The target is DmxR17, from Sordariomycetes.

Target sequence: MASNRPTQDEVLDCQAAFFTWCQSHDSKDWDSLRTCIAPTLRMNYEHMKNQLIELPSEEYAKTAHMNHLDVATQHLVGGIAKWAKTEDEITATFQIRVAKLKYTDNSCTEVKAKANAYGICTVPYRKIDGEWKVAGLKPQMLWVDGNPEVFFGDVKKMSEDMNA

Starting minibinder: GKKLSDESKRALLAYILFLVQYYGGDDSKRRKIADEIDISEIEDVSDFLEKFRKVLKKNGVSQSVIDLIDNHILSWLTQ

Predicted complex (target, then binder):
């Protein structure tokens, strides 16, 4: 009978792809982010009382870049995950914590606010040209500490940057 | 979801109106959209996005633009 689980090598490859996802955000390396994501991402926000959204990965990468102009992050992923495999998709479910610093401006020198998000994430992976890529996320936020301003841009500064 | 303070509600509204301009490219609707949203009734981000989505659709904003705005706001856990 066929197994419902990925192989050890497949698990390691998926873990490497998601490590690159996290490291890309935390180091603000958006070219690296583009290397670990599938062409289309399924963002499943059902646990946040919203719908499934499918978007081009390039739009996700632009969003991540914009949201990190005046924000620093650290993604800490739990080492234990629940793995499943279908014909062409691997999924992992794991604990995640994201620490965030919001700065007064894009120089990222003076801290304005802090927040920490605590949650569970399910990540689908798809094999694209022989490589396992992150194909979406399904976050389940358990709670958040800190100032919600970390999650919203400075509209005045963003408007000025767009006009420059 | 987390209950929003009045300051956070104002910041969220301003940010979403910016995103409408950024993704939609049509600034002429921004004031009309802002006037149609009563932020005093909003409890959390999910509730706000649902109500905002209805106002955006009423004013002719495409579903693809609405999806980009939703993702921009909701992705904060994983970004």
């Amino acid at each position: 009978m066929a197994s419902n689980r990925p192989t050890q090598d497949e698990v390691l490859d998926c873990q490497a792809a998601f490590f690159t996802w996290c490291q890309s955000h935390d180091s603000k390396d958006w070219d690296s982010l583009r290397t670990c994501i599938a062409p289309t991402l399924r963002m499943n926000y059902e646990h946040m009382k919203n719908q499934l959204i499918e978007l081009p990965s390039e739009e996700y990468a632009k969003t991540a870049h914009m949201n990190h102009l005046d924000v620093a992050t650290q993604h800490l992923v739990g080492g234990i995950a629940k793995w499943a495999k279908t014909e062409d998709e691997i999924t992992a479910t794991f604990q995640i914590r994201v620490a965030k610093l919001k700065y007064t401006d894009n120089s990222c020198t003076e801290v304005k606010a802090k927040a920490n998000a605590y949650g569970i994430c399910t990540v689908p992976y798809r094999k694209i040209d022989g490589e396992w890529k992150v194909a979406g996320l399904k976050p389940q936020m358990l709670w958040v500490d800190g100032n919600p301003e970390v999650f919203f841009g400075d509209v005045k500064k963003m408007s000025e940057d767009m006009n420059a | 979801g987390k209950k929003l303070s009045d300051e956070s509600k104002r910041a969220l509204l301003a940010y979403i109106l910016f995103l409408v301009q950024y993704y939609g490219g049509d600034d002429s609707k921004r004031r009309k959209i802002a006037d149609e949203i009563d932020i005093s009734e909003i409890e959390d981000v999910s509730d706000f996005l649902e109500k905002f989505r209805k106002v955006l659709k009423k004013n002719g904003v495409s579903q693809s633009v609405i999806d980009l705005i939703d993702n921009h706001i909701l992705s904060w856990l994983t970004q």

All structures and binding effects described here come from computation, and none has been measured.

What does E7→D/Y23→L/L74→Y do to the starting design? The variant ranks lower and has no reliable predicted pose. In the parent (the best design so far), binder E7 sits near the like-charged target E149, Y23 hydrogen-bonds to target T63, and L74 rests against target Y45, M48 and N50. Aspartate keeps the charge, leucine cannot make that hydrogen bond, and tyrosine may crowd position 74, but their effects cannot be separated.

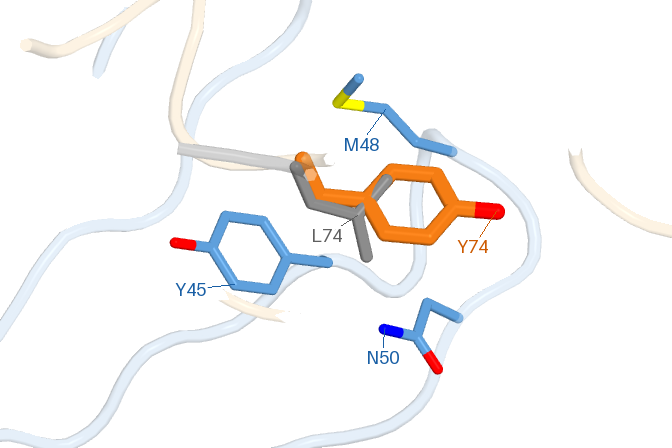
L74→Y beside target Y45, M48 and N50, with the old side chain gray, the new one orange and the target's residues blue. Only one of the repeated predictions is pictured each time, with dashes for its possible hydrogen bonds; the text follows the consensus of the predictions, so the two can differ.

How about F18→L/Y22→S, in the binder's first helix? Computed binding goes down sharply, and the binder's placement becomes uncertain. The parent's F18 lies against target V155, M158 and M162, and its Y22 against target M66 and M162. Flexible methionines mold well around aromatic rings, so replacing both rings with smaller side chains probably leaves this greasy patch poorly covered.

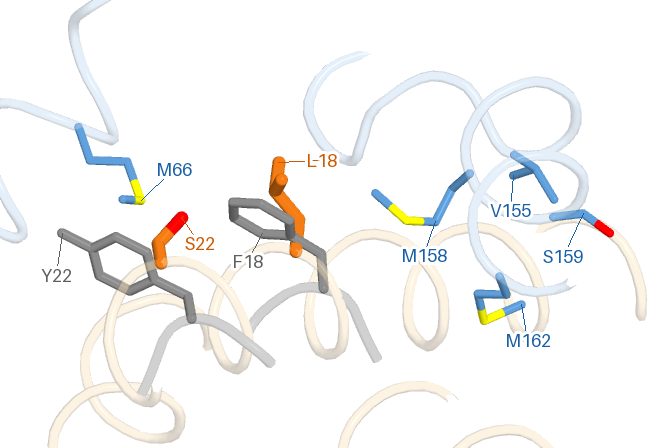
F18→L/Y22→S with target M66, V155, M158, S159 and M162.

What comes of S46→D/L74→I/Q79→S? The set is computed to be strongly unfavorable, with no dependable pose. Binder S46 had hydrogen-bonded to the backbone of target M48, and Q79 had reached target H25, Y60, A64 and N67. Aspartate lacks serine's donor hydroxyl, isoleucine reshapes the contact at 74, and serine is much shorter than glutamine. Any of these could contribute.

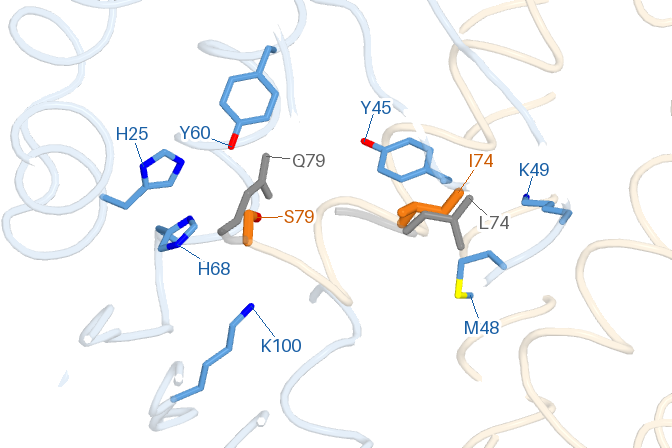
Q79→S and L74→I among target H25, Y45, M48, K49, Y60, H68 and K100.

And Q79→F by itself? This variant ranks higher and becomes the parent. The binder's last residue gives up its hydrogen bond to target N67 and moves to a pocket formed by target I96, V98, A117, Y118, G119, P139 and M141, while keeping a backbone hydrogen bond to target H75. Binder T78 also gains a backbone hydrogen bond to target K100. Burying a nonpolar ring among these largely hydrophobic strand residues is the likely source of the gain.

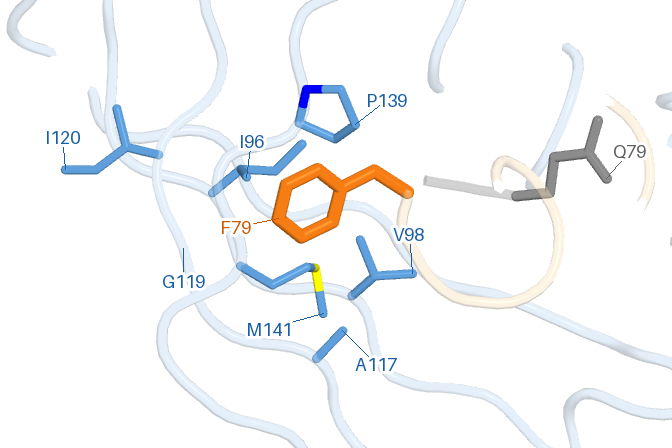
Q79→F with target I96, V98, A117, G119, I120, P139 and M141, the old binder laid onto the new pose.

Where does R53→I/T78→V land? It is predicted to destabilize the complex. Binder R53 had hydrogen-bonded to target N50, whereas isoleucine only grazes target K49. Valine at 78 still touches target M48 and P139, but loses M141 and the backbone bond to K100. Next door, binder F79 slips away from target I96, A117 and Y118, so the cost may include a less well seated ring.

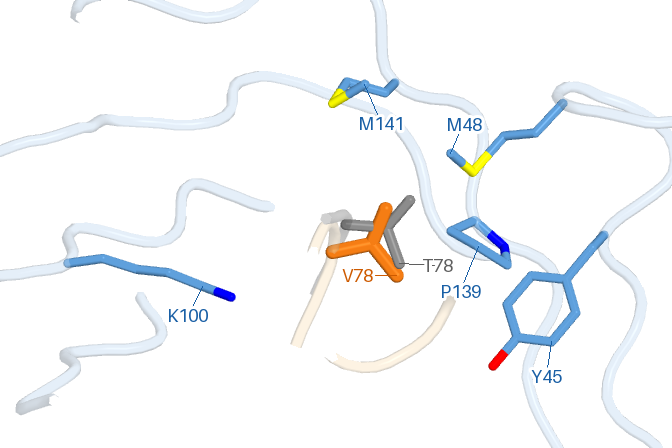
T78→V with target Y45, M48, K100, P139 and M141.

What happens with D70→W/S75→H? Computed binding falls steeply, and no pose can be trusted. In the parent, binder D70 leans on target I53, while S75 just brushes target Y45, T63, N67 and K100. Light contact need not mean spare room: with neighbors on several sides, position 75 may be too tight for a ring, though the bulky tryptophan could also be responsible.

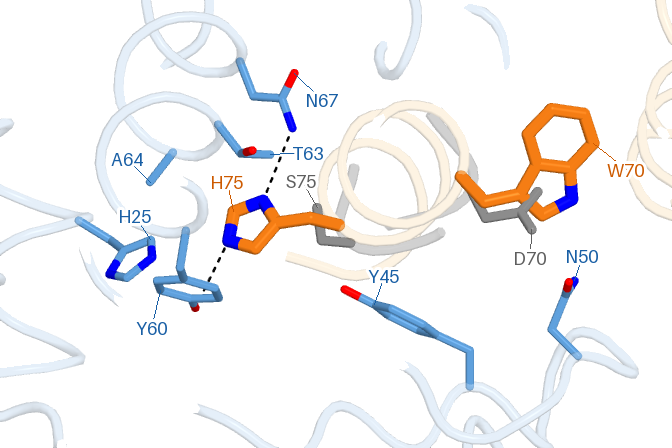
S75→H and D70→W with target H25, Y45, N50, Y60, T63, A64 and N67.

How does F18→M/L49→N/N71→Y compare? It ranks far lower, again without a settled pose. Binder F18 had contacted target M158, L49 had skimmed target N50, and N71 had hydrogen-bonded to target Y45 while touching L55. Tyrosine may overfill the space at 71, but the lost ring at 18 and the new polarity at 49 are also plausible causes.

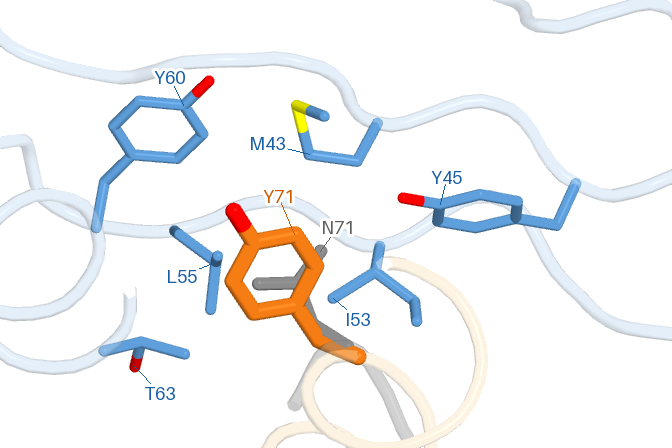
N71→Y with target M43, Y45, I53, L55, Y60 and T63.

What is the effect of A14→G? Computed binding is essentially unchanged, and the parent stays. The binder's alanine had no consistent contact with the target, and glycine makes only a glancing one with target V155. The methyl group seems to contribute little here.

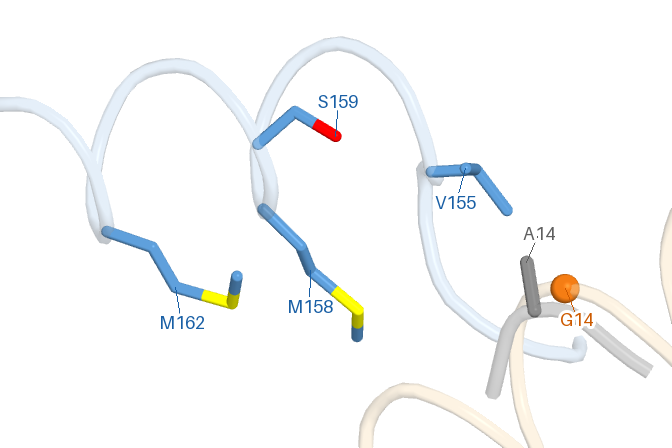
A14→G near target V155, M158, S159 and M162.

What about A11→R/I16→Y? The pair is computed to be favorable, and both mutations are carried forward. Neither original residue had a lasting contact with the target. Binder Y16 still has none, while R11 lightly reaches target E149 and F152. A positive charge near that glutamate could help, but such faint contacts do not really explain the gain.

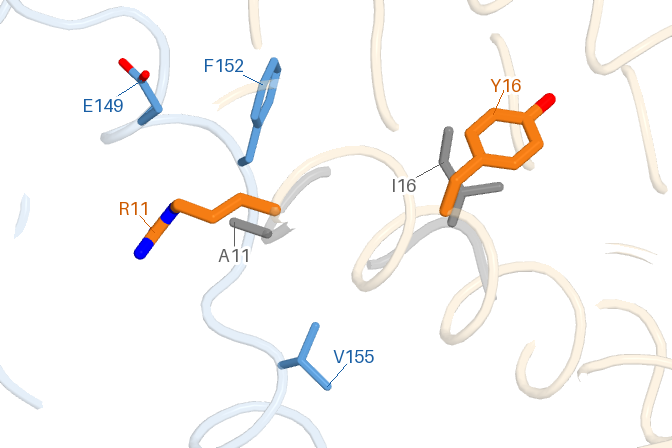
A11→R/I16→Y with target E149, F152 and V155.

How does F18→V/D67→P fare? It ranks lower. Valine at binder position 18 keeps target M158 but trades M162 for S159, and proline at 67 weakens the contact with target I53. Binder R11 gains a hydrogen bond to the backbone of target G153, evidently too little to compensate. Valine offers less surface than a ring, and both new residues are poor fits for the interior of a helix.

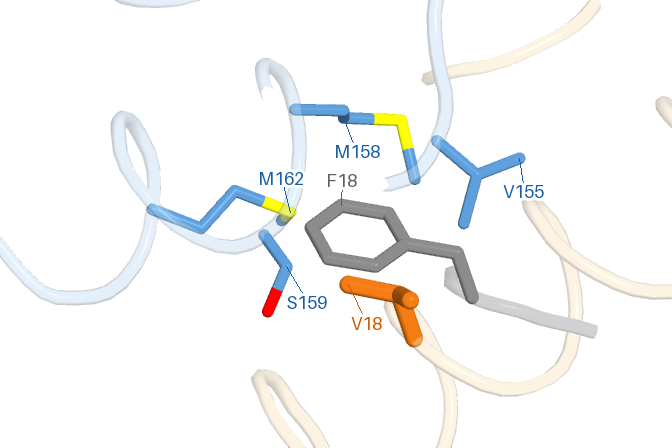
F18→V with target V155, M158, S159 and M162.

What follows from H72→L/S75→F? The pair is predicted to destabilize the complex severely, leaving the pose unresolved. Binder H72 had nestled against target T63, M66 and N67 and hydrogen-bonded to N67, which a leucine side chain cannot do. Binder S75 had made a backbone hydrogen bond to target Y45. As with histidine earlier, a ring at 75 may not fit, although neither was tested alone.

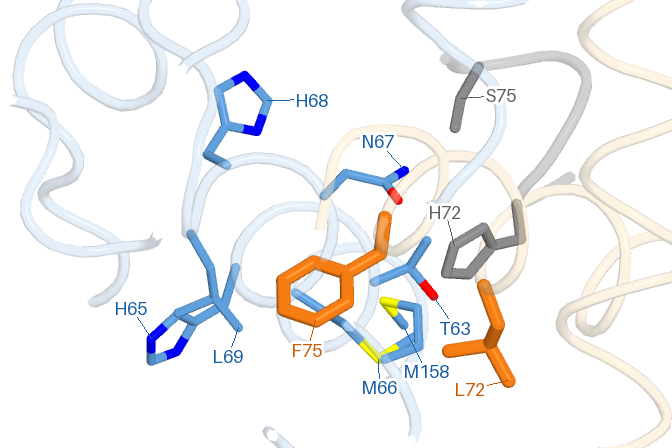
S75→F and H72→L near target T63, H65, M66, N67, H68, L69 and M158, the variant laid onto the earlier design's pose.

Where does L68→K/L74→Q/F79→Y leave things? Computed binding goes down. Binder K68 touches target E59 just as leucine did, and Q74 keeps target Y45 and M48 but loses N50. The big shift is at 79, where tyrosine leaves the hydrophobic pocket for target W21 and Y60. The pocket probably cannot accommodate the extra hydroxyl, which is costly to bury without a partner.

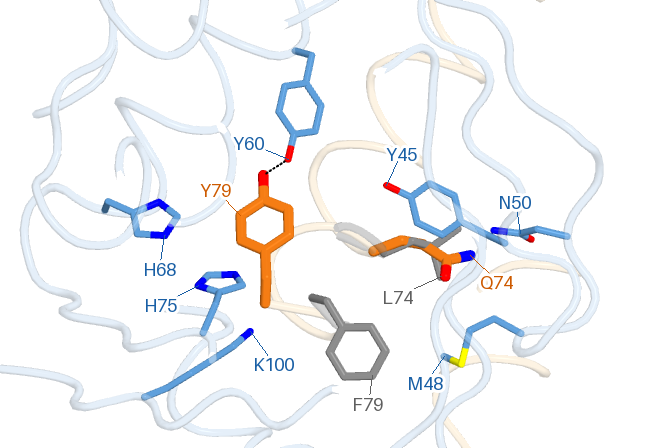
F79→Y and L74→Q with target Y45, M48, N50, Y60, H68, H75 and K100.

What do R31→K/N71→V/W76→I bring? The variant ranks higher and takes over as the parent. Binder V71 gives up the hydrogen bond to target Y45, but adds M43 and Y60 to its existing contacts with I53 and L55. A compact nonpolar side chain seems to suit this cluster. Binder I76 loses target G153 yet keeps N67, F151, F152 and the backbone bond to K100, while position 31 stays clear of the target. The gain belongs to the set as a whole.

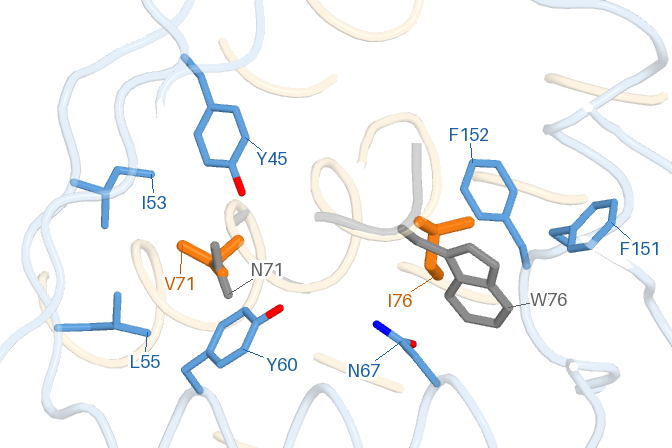
W76→I and N71→V with target Y45, I53, L55, Y60, N67, F151 and F152.

What if two starting residues return, with I76→W/F79→Q? The reversion is computed to be unfavorable. Binder Q79 abandons the pocket and returns to target H25, Y60 and A64, hydrogen-bonding to T63 and N67. Binder W76 keeps target F151 but shifts from N67 and F152 toward A115 and P148. Together with the lone Q79→F mutation, this suggests that those hydrogen bonds are worth less than a filled pocket.

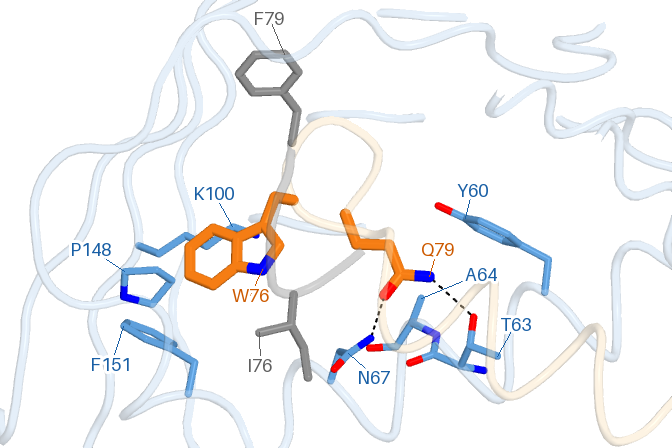
F79→Q and I76→W with target Y60, T63, A64, N67, K100, P148 and F151, the old binder laid onto the new pose.

How does L74→K/F79→V turn out? Computed binding drops a long way. Binder V79 still touches target I96, V98, P139 and M141, but loses A117, Y118, G119 and the backbone bond to H75. Binder K74 gains a hydrogen bond to target Q51, yet puts a charge beside Y45 and M48. Valine probably underfills the pocket, and the lysine may add to the cost.

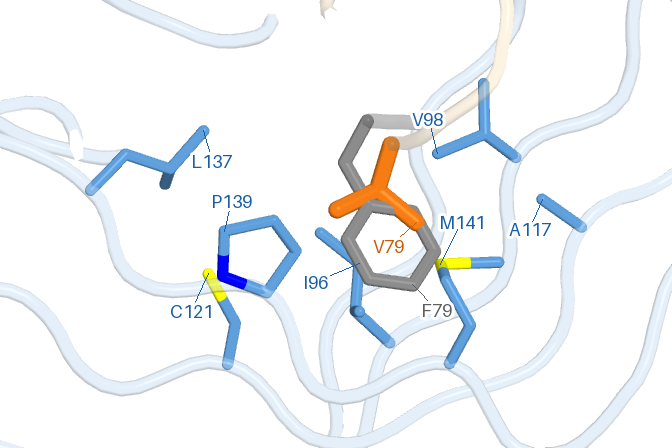
F79→V with target I96, V98, A117, C121, L137, P139 and M141.

And R10→Q/L77→I? The pair is predicted to stabilize the complex, and both mutations are kept. Binder position 10 has no regular target contact before or after, and I77 retains target F152 while losing P148. Elsewhere, binder R11 gains target V150, S46 gains target K49, and R53 hydrogen-bonds to that lysine's backbone. The mutated residues' own contacts do not explain the result, which may reflect a subtle resettling of the binder.

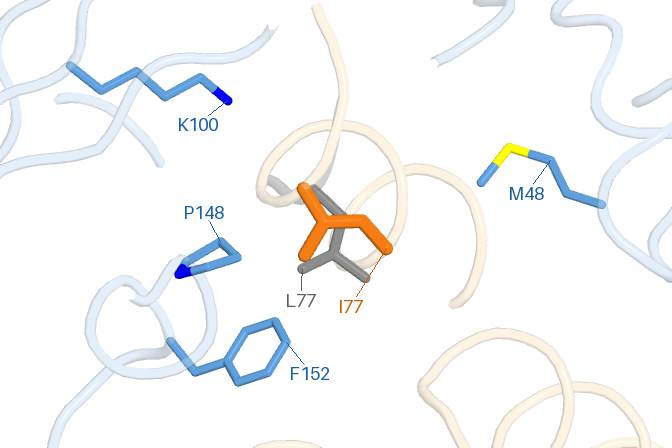
L77→I with target M48, K100, P148 and F152.

That variant is the best overall. It carries R10→Q/A11→R/I16→Y/R31→K/N71→V/W76→I/L77→I/Q79→F, ranks far higher than the start and has a confidently predicted interface.

Final minibinder: GKKLSDESKQRLLAYYLFLVQYYGGDDSKRKKIADEIDISEIEDVSDFLEKFRKVLKKNGVSQSVIDLIDVHILSIITF

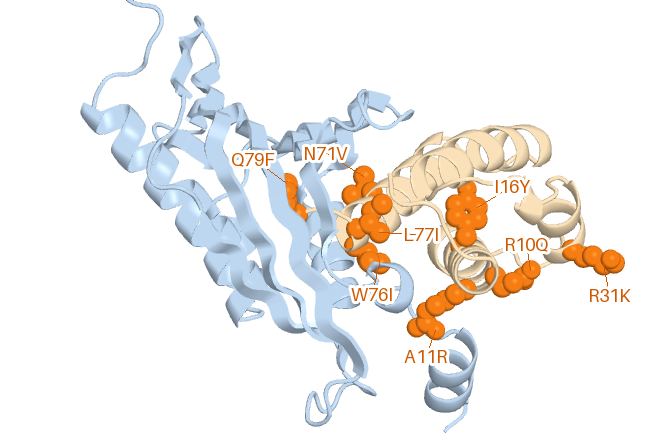
The final complex, with the target pale blue, the binder pale orange and the side chains that differ from the start shown as orange spheres.

The predictions most clearly favor phenylalanine at binder position 79, filling the pocket around target I96, V98, A117, P139 and M141. Variants with glutamine, tyrosine or valine there rank lower. The other preferences come from combined mutations and are less certain.

Along the binder's last helix, the predictions favor compact hydrophobic side chains: V71 against target M43, I53, L55 and Y60, L74 against target Y45, and I76 and I77 by target F152. In the first helix, aromatic Y15, F18 and Y22 cover the patch formed by target M66, F152, V155 and M158, with R11 reaching the target backbone at E149, V150 and F152. Hydrogen bonds complete the modelled interface, joining binder Y23 to target T63, S46 and R53 to the target's M48–N50 loop, H72 to target N67, and the backbones of I76 and T78 to target K100.

On the same predicted evidence, it is best to avoid rings at binder positions 71 and 75, replacing F18 or L74, and removing the hydrogen-bonding side chains at 23, 46, 53 and 72.